The target is the toxin HigB-2 from Betaproteobacteria. Its site consists of a strand near the N-terminus and the helices on either side.

Target sequence: MKALFVELPAFSRHRTDYLDDDGFHALQQAMMQRPEAGDVIEGTGGLRKLRFGDPRRGKGKRGGLRVIYYWWDGRSQFWLFTLYDKDEMNDLTARDRKLLKSMLEAEREARR

Starting minibinder, 63 residues: EEEIMRFKIRIKTEDGEVLRVAHYYDVSDKEEIKKLVKEEKKIAKKRNKGKPVYVDYYEEKLK

Structure prediction before any mutation:
């Protein structure tokens, strides 16, 4: 599958805290297999939240990560906004969702 | 075979601050790669307030 993944600054800052290169590669492959696997996050303009477990770090979703991304179906592009461990962070706040929405709009505007 | 080429770029400031990172899967056309990189550089330069940006290129085979 042809694909482009773009790391936004927050994702780049935090990725190595949770995933080494092999783990990140596994994430990208999982996303390419099921681009719409993440749940749409209300109030963000189309961002999705994917639950991902690194096979080498532990089991299933309990020890897994949350990846915030946008899937651009018409261009085969994933925009990787941020990630976090579910055990370290609760649900996204309304302020978080508003910020994510503005980030998505800025990224769309930059590509026009 | 399963030798899928992953192409990675890292776009940074003169001081080495990483502005954008992009990964390309299953893209072997050099001209297509150049266009995609040019687009990412444009975005990074705009975010760097029009100042120069620098690109590191990485190519690796997937296992």
């Amino acid at each position: 599958m042809k694909a482009l993944f773009v790391e936004l600054p927050a994702f780049s800052r935090h990725r190595t805290d949770y995933l080494d290169d092999d783990g990140f590669h596994a994430l990208q492959q999982a996303m390419m297999q099921r681009p719409e696997a993440g749940d749409v996050i209300e109030g963000t303009g189309g961002l999705r939240k994917l639950r991902f477990g690194d096979p080498r770090r532990g089991k299933g979703k309990r020890g897994g990560l949350r990846v915030i991304y946008y899937w651009w179906d018409g261009r085969s592009q994933f925009w990787l906004f941020t990630l976090y461990d579910k055990d370290e962070m609760n649900d996204l706040t309304a302020r978080d969702r508003k910020l994510l929405k503005s980030m998505l709009e800025a990224e769309r505007e930059a590509r026009r | 075979e399963e030798e899928i080429m992953r192409f990675k770029i890292r776009i940074k400031t003169e001081d080495g601050e990483v502005l954008r990172v992009a990964h390309y899967y299953d893209v072997s056309d050099k001209e297509e790669i150049k266009k995609l990189v040019k687009e990412e550089k444009k975005i990074a330069k705009k975010r760097n307030k029009g100042k120069p940006v620098y690109v590191d290129y990485y190519e690796e085979k997937l296992k």

The binder's second strand pairs with the target's strand through backbone hydrogen bonds to Ala3, Phe5 and Glu7, while its helix reaches target Glu107, Ala110 and Arg111. All structures and binding changes here are computed predictions, not measurements. Each variant mutates the reference, the best binder so far, and is compared with it.

## Variant 1

If we introduced Val21 to Ile and Tyr25 to His, should we expect the binder to improve? No, expect no meaningful change. Ile21 keeps valine's contacts with target Glu7. The new histidine, like tyrosine, lies against target Phe5 and Met32 and hydrogen-bonds to Gln28.

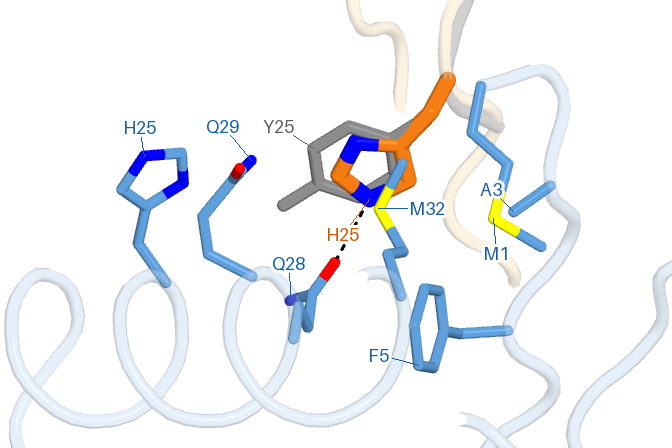
Tyr25 to His, with the old side chain gray, the new one orange, and target residues including Phe5, Gln28 and Met32 blue. Only one of the repeated predictions is pictured each time, with dashes for its possible hydrogen bonds; the text counts only contacts that most of the models share.

## Variant 2

Up, down or flat: how does Asp26 to Gly affect predicted binding? Flat. This loop aspartate rests on target Met1, whereas glycine only grazes Met1 and Lys2, so that packing seems dispensable.

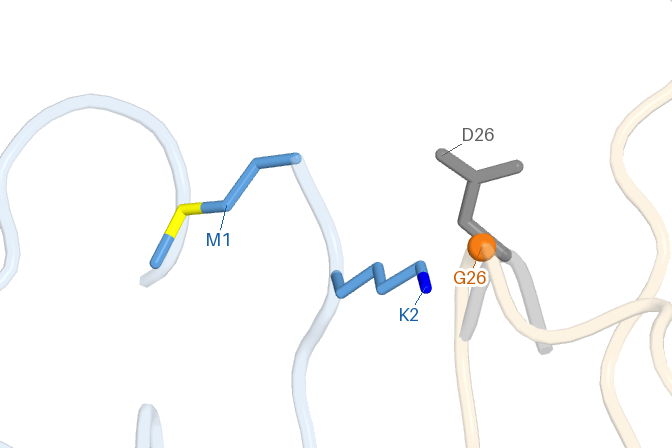
Asp26 to Gly beside target Met1 and Lys2.

## Variant 3

With Tyr25 to Trp and Glu40 to Asp, is the binder predicted to be stronger or weaker than the reference? Neither, about on par. Trp25 retains the contacts with target Phe5, Gln28 and Met32. In the helix, the shorter Asp40 loses the salt bridge to target Arg111. The effects may be small or may cancel.

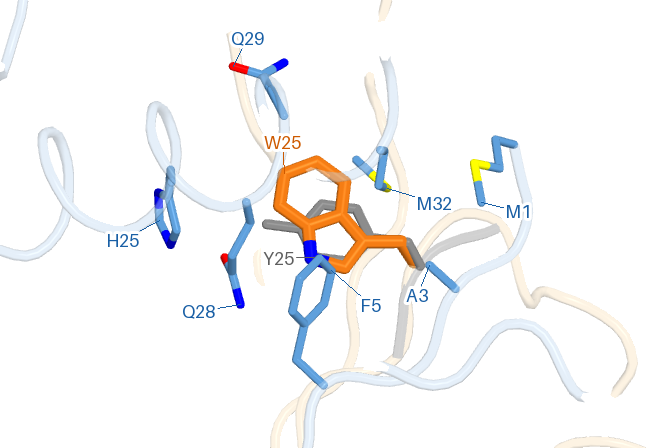
Tyr25 to Trp with target Phe5, Gln28, Gln29 and Met32.

## Variant 4

Is modelled binding worse or better with Val21 to Ile and Arg47 to Met? Better, and this becomes the reference. Ile21 contacts target Glu7 as before. Helix position 47 trades a salt bridge with target Glu107 for packing against Ala106 and Ala110, a nonpolar patch that plausibly suits methionine. Binder Arg6 also gains a hydrogen bond to target Gln28. Neither mutation can be credited alone.

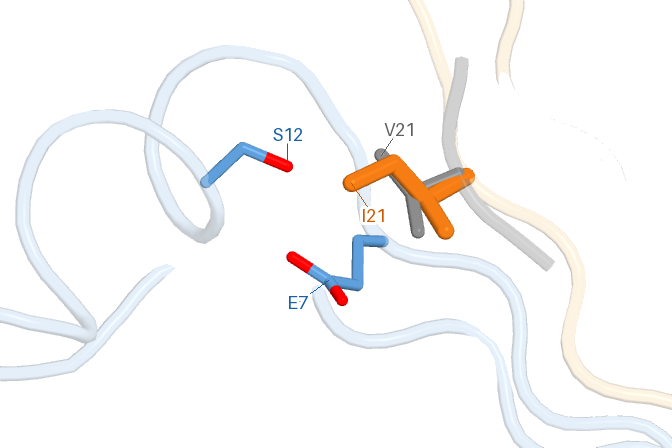
Val21 to Ile near target Glu7 and Ser12.

## Variant 5

How would you describe the predicted impact of Leu19 to Tyr and Met47 to Ile? Negligible, most likely. On the second strand, Tyr19 settles against target Pro9, which leucine only brushes. Ile47 keeps target Ala110 and exchanges Ala106 for Glu107, with no evident net benefit.

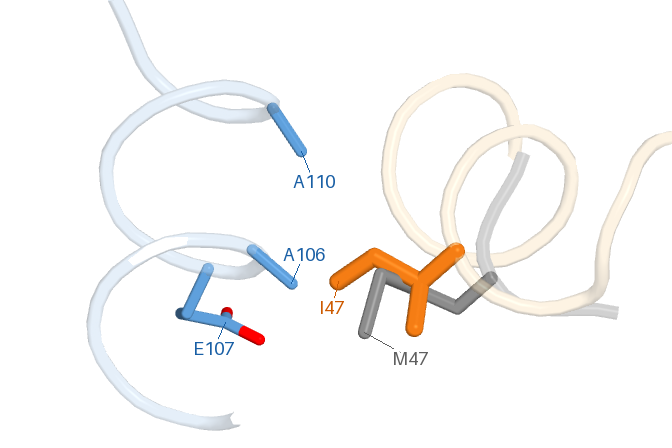
Met47 to Ile with target Ala106, Glu107 and Ala110.

## Variant 6

If we introduced Tyr25 to Ile, should we expect the binder to improve? Yes, improvement is expected, and Ile25 is carried forward. It keeps the backbone bond to target Ala3 and packs against Ala3, Phe5 and Met32, but gives up the hydrogen bond to Gln28. A compact, beta-branched side chain probably suits both the strand and this hydrophobic patch. Nearby, binder His23 gains contact with target Phe24.

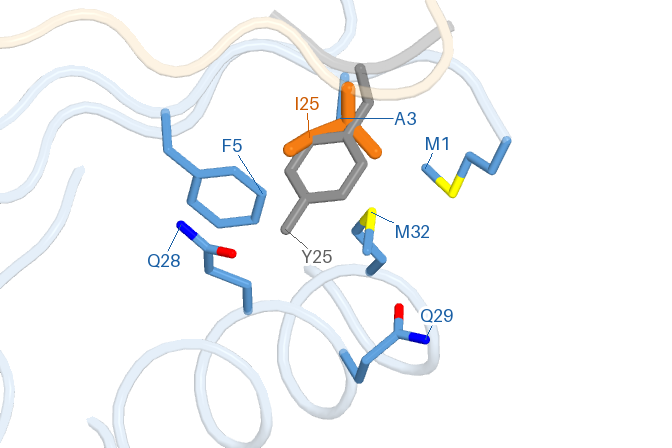
Tyr25 to Ile among target Ala3, Phe5, Gln28 and Met32.

## Variant 7

Up, down or flat: how do His23 to Tyr and Ile43 to Met affect computed binding? Down. On the pairing strand, Tyr23 still meets target Phe5, Glu7 and Phe24, and in the helix Met43 still meets target Ala110 and Arg111. Small gains and losses appear elsewhere. Added bulk may be responsible, but the contacts do not explain the decline.

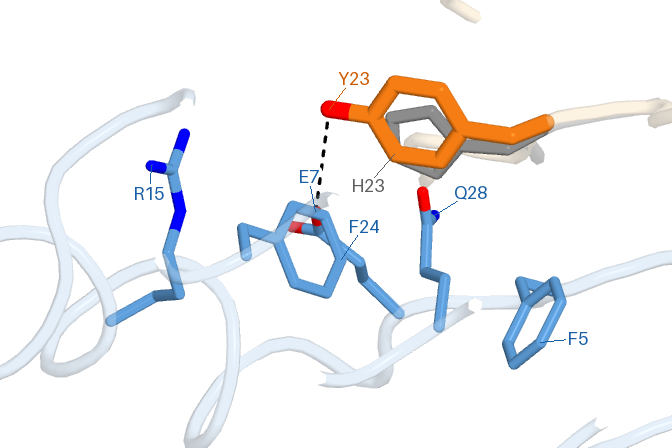
His23 to Tyr with target Phe5, Glu7 and Phe24.

## Variant 8

Do Tyr24 to Leu and Ile43 to Thr make a stronger or weaker predicted binder than the reference? Stronger, and both are kept. Leu24 takes over tyrosine's packing on target Leu4, and Thr43 takes over isoleucine's on target Ala110 and Arg111. Binder Ala22 now reaches target Val6, and binder Arg6 reaches target His25. Smaller side chains may let the surfaces settle together, though neither mutation is tested alone.

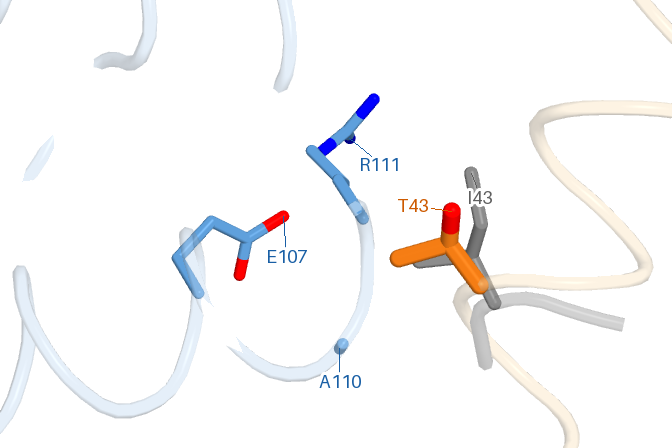
Ile43 to Thr beside target Glu107, Ala110 and Arg111.

## Variant 9

Is predicted binding worse or better with His23 to Gly and Ile25 to Tyr? Far worse. Gly23 keeps the backbone bond to target Phe5 but loses the packing on Phe5, Glu7 and Phe24 and the hydrogen bond to Glu7. Glycine also tends to destabilize strands. Tyr25 regains its bond to target Gln28 but reverses an earlier improvement, so both mutations probably contribute.

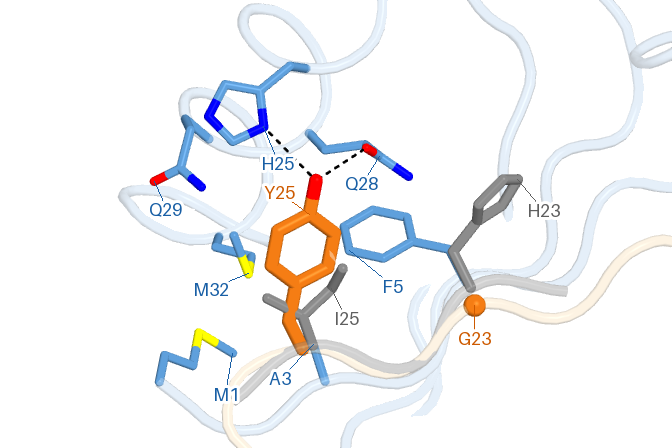
Ile25 to Tyr and His23 to Gly with target Phe5, Gln28 and Met32.

## Variant 10

What impact should we expect from Met47 to Arg and Lys63 to Phe? Negligible, most likely. Arg47 restores the salt bridge to target Glu107 while still covering Ala106 and Ala110, suggesting that its long stem can stand in for methionine. At the binder's C-terminus, either residue only skims target Asp22.

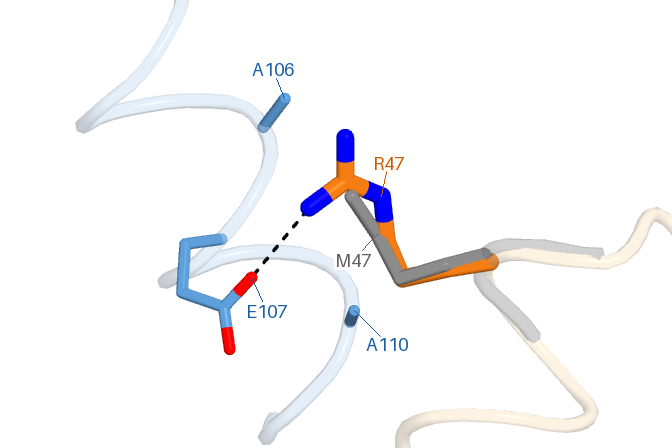
Met47 to Arg with target Ala106, Glu107 and Ala110.

## Variant 11

If we introduced Asp26 to Leu and Leu62 to Gln, should we expect the binder to improve? No, expect a decline. Leu26 touches target Lys2 but loses aspartate's hydrogen bond and packing with Met1. In the binder's tail, Gln62 leaves target His25, and binder His23 also loses its packing on target Phe5. Since glycine is tolerated at 26, the lost tail contact is a plausible cause, although leucine at 26 may carry its own cost.

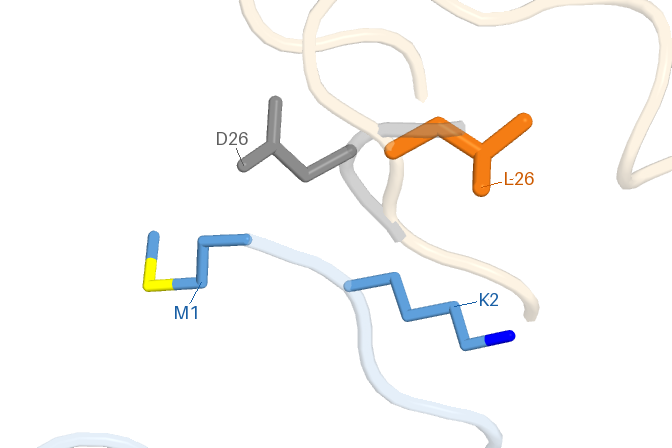
Asp26 to Leu beside target Met1 and Lys2.

## Variant 12

Up, down or flat: where does modelled binding go with Glu2 to Lys and Asp26 to Gly? Flat. Binder position 2 makes no lasting target contact with either charge. Gly26 gives up the hydrogen bond and packing with target Met1, again suggesting that this contact matters little.

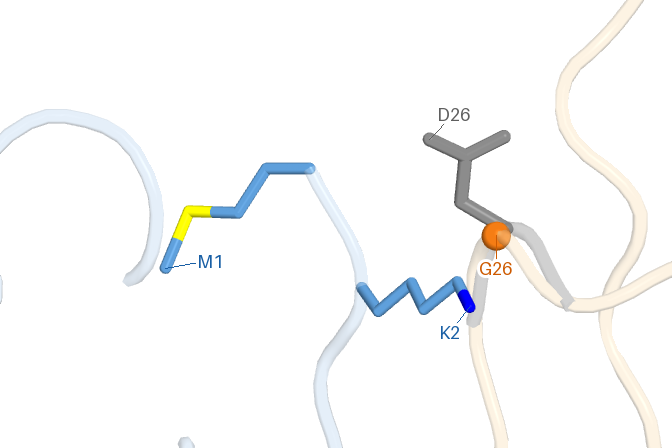
Asp26 to Gly with target Met1 and Lys2.

## Variant 13

Is the Arg6 to Asn variant expected to bind more strongly or more weakly than the reference? Neither, about on par. From the first strand, arginine lies against target His25 and hydrogen-bonds to Gln28, while the shorter asparagine holds neither. These contacts appear optional, or small shifts elsewhere compensate.

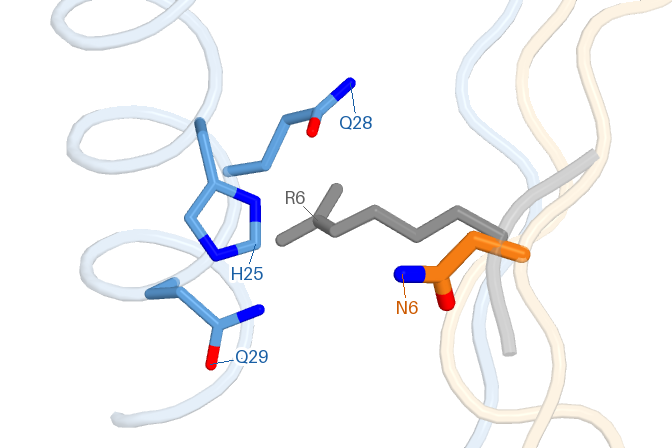
Arg6 to Asn near target His25, Gln28 and Gln29.

## Variant 14

Is computed binding worse or better with Thr43 to Ala and Lys63 to Phe? Neither; it is essentially unchanged. Ala43 sits against target Ala110 and Arg111 as threonine does. Phe63 loses only a marginal contact with target Asp22.

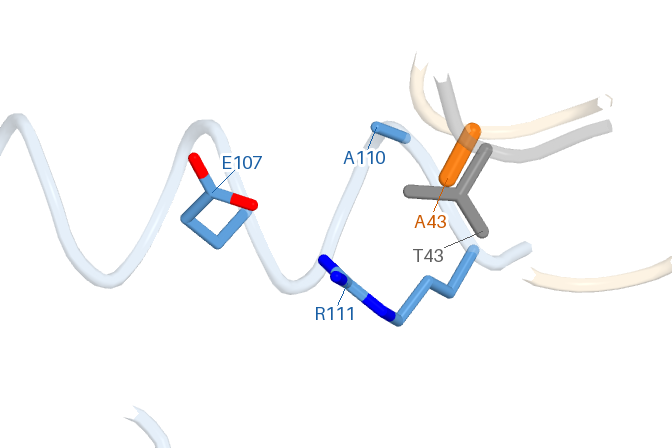
Thr43 to Ala with target Glu107, Ala110 and Arg111.

## Variant 15

How would you describe the predicted impact of His23 to Phe and Lys63 to Met? Negligible, most likely. Phe23 keeps the backbone bond to target Phe5 and the packing on Phe24, but loses histidine's side-chain contacts with Phe5 and Glu7. The Glu7 hydrogen bond therefore seems unnecessary. Met63 has no settled partner on the target.

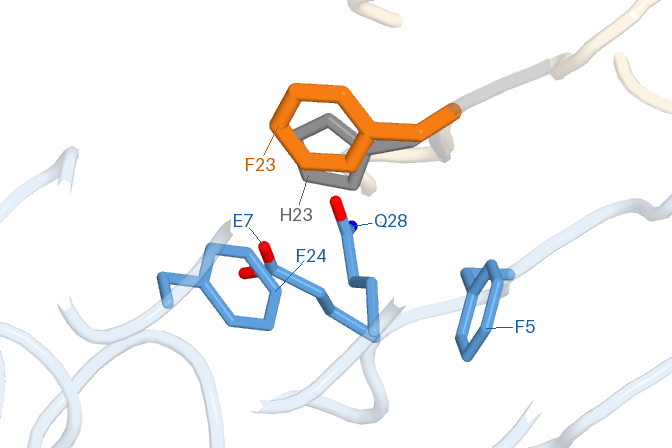
His23 to Phe among target Phe5, Glu7 and Phe24.

## Variant 16

If we introduced Leu62 to Arg, should we expect the binder to improve? No, expect no meaningful change. Arginine preserves the packing on target His25 and adds a salt bridge to Asp22. Such a pair may gain little on a tail, where water competes for the charges.

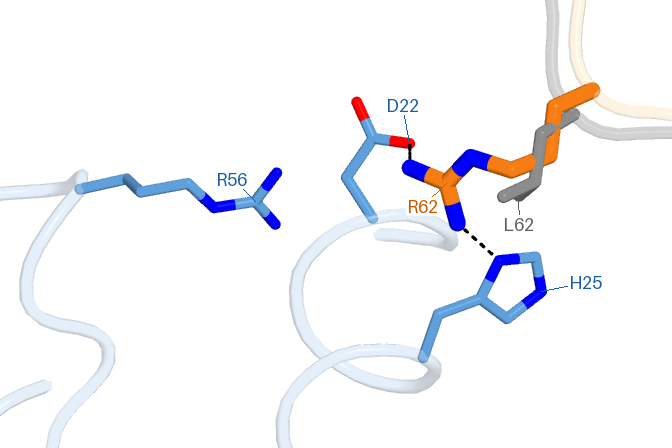
Leu62 to Arg with target Asp22, His25 and Arg56.

## Variant 17

Up, down or flat: how do Glu32 to Gln and Leu62 to Phe affect predicted binding? Flat. Phe62 maintains the contact with target His25. In the helix, neutral Gln32 loses the salt bridge to target Lys2, perhaps offset by new backbone bonds from binder Ile25 and Asp26 to the target's N-terminus.

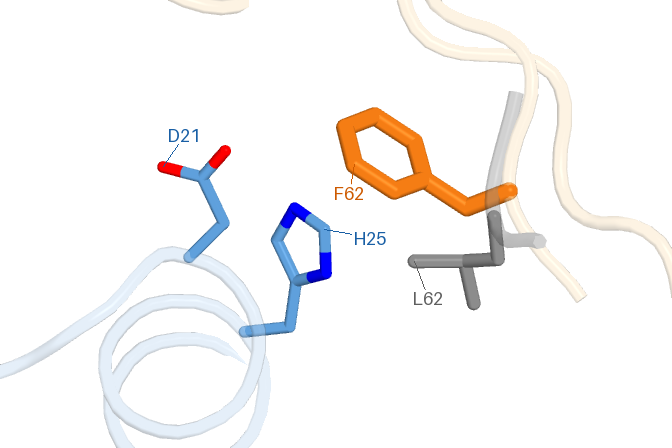
Leu62 to Phe beside target Asp21 and His25.

## Variant 18

With Thr43 to Ala alone, is the binder predicted to be stronger or weaker than the reference? Neither, about on par. Both residues rest on target Ala110 and Arg111, so threonine's hydroxyl and branching seem to add little.

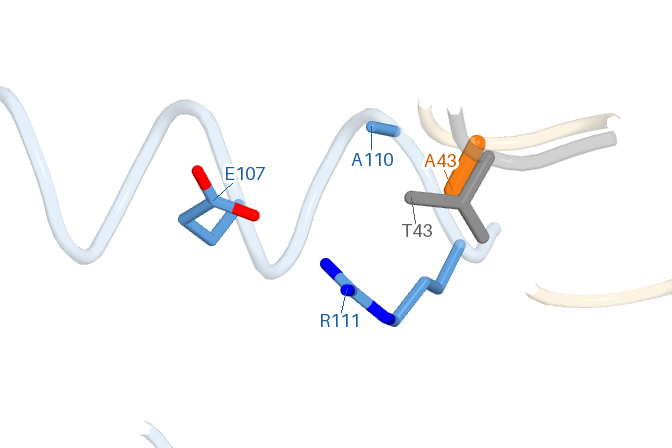
Thr43 to Ala near target Glu107, Ala110 and Arg111.

## The final design

The best design is variant 8, carrying Val21 to Ile, Tyr24 to Leu, Tyr25 to Ile, Ile43 to Thr and Arg47 to Met. Its predicted binding is far better than the starting design's, and its interface is modelled with confidence.

Final sequence: EEEIMRFKIRIKTEDGEVLRIAHLIDVSDKEEIKKLVKEEKKTAKKMNKGKPVYVDYYEEKLK

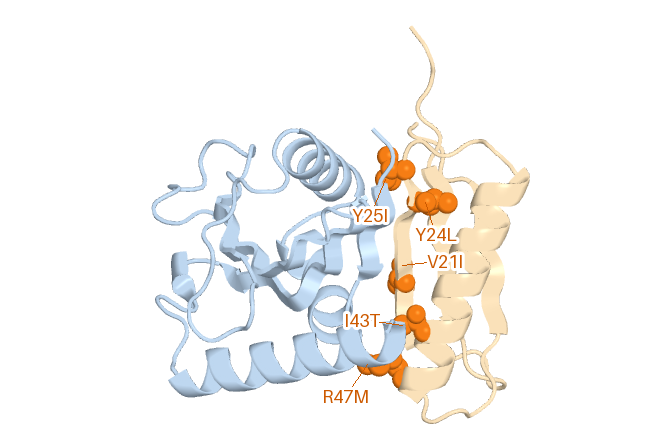
The final complex, with the target pale blue, the binder pale orange and side chains that differ from the start as orange spheres.

The predictions favor a binder strand paired through positions 21, 23 and 25 with target Glu7, Phe5 and Ala3. The clearest preference is for isoleucine at 25, against target Phe5 and Met32. Position 23 accepts histidine or phenylalanine against target Phe24, and the best design places isoleucine at 21 and leucine at 24, the latter on target Leu4.

On the binder's helix, they favor a small residue at 43, threonine or alanine, facing target Ala110 and Arg111. Position 47 accepts methionine, isoleucine or arginine when it packs on target Ala110. In the tail, leucine, phenylalanine or arginine at 62 keeps contact with target His25. Individual peripheral salt bridges seem to matter little.

Above all, the predictions argue against glycine at 23 together with tyrosine at 25. They also disfavor tyrosine at 23 with methionine at 43, and leucine at 26 with glutamine at 62, though each warning applies to the pair as tested.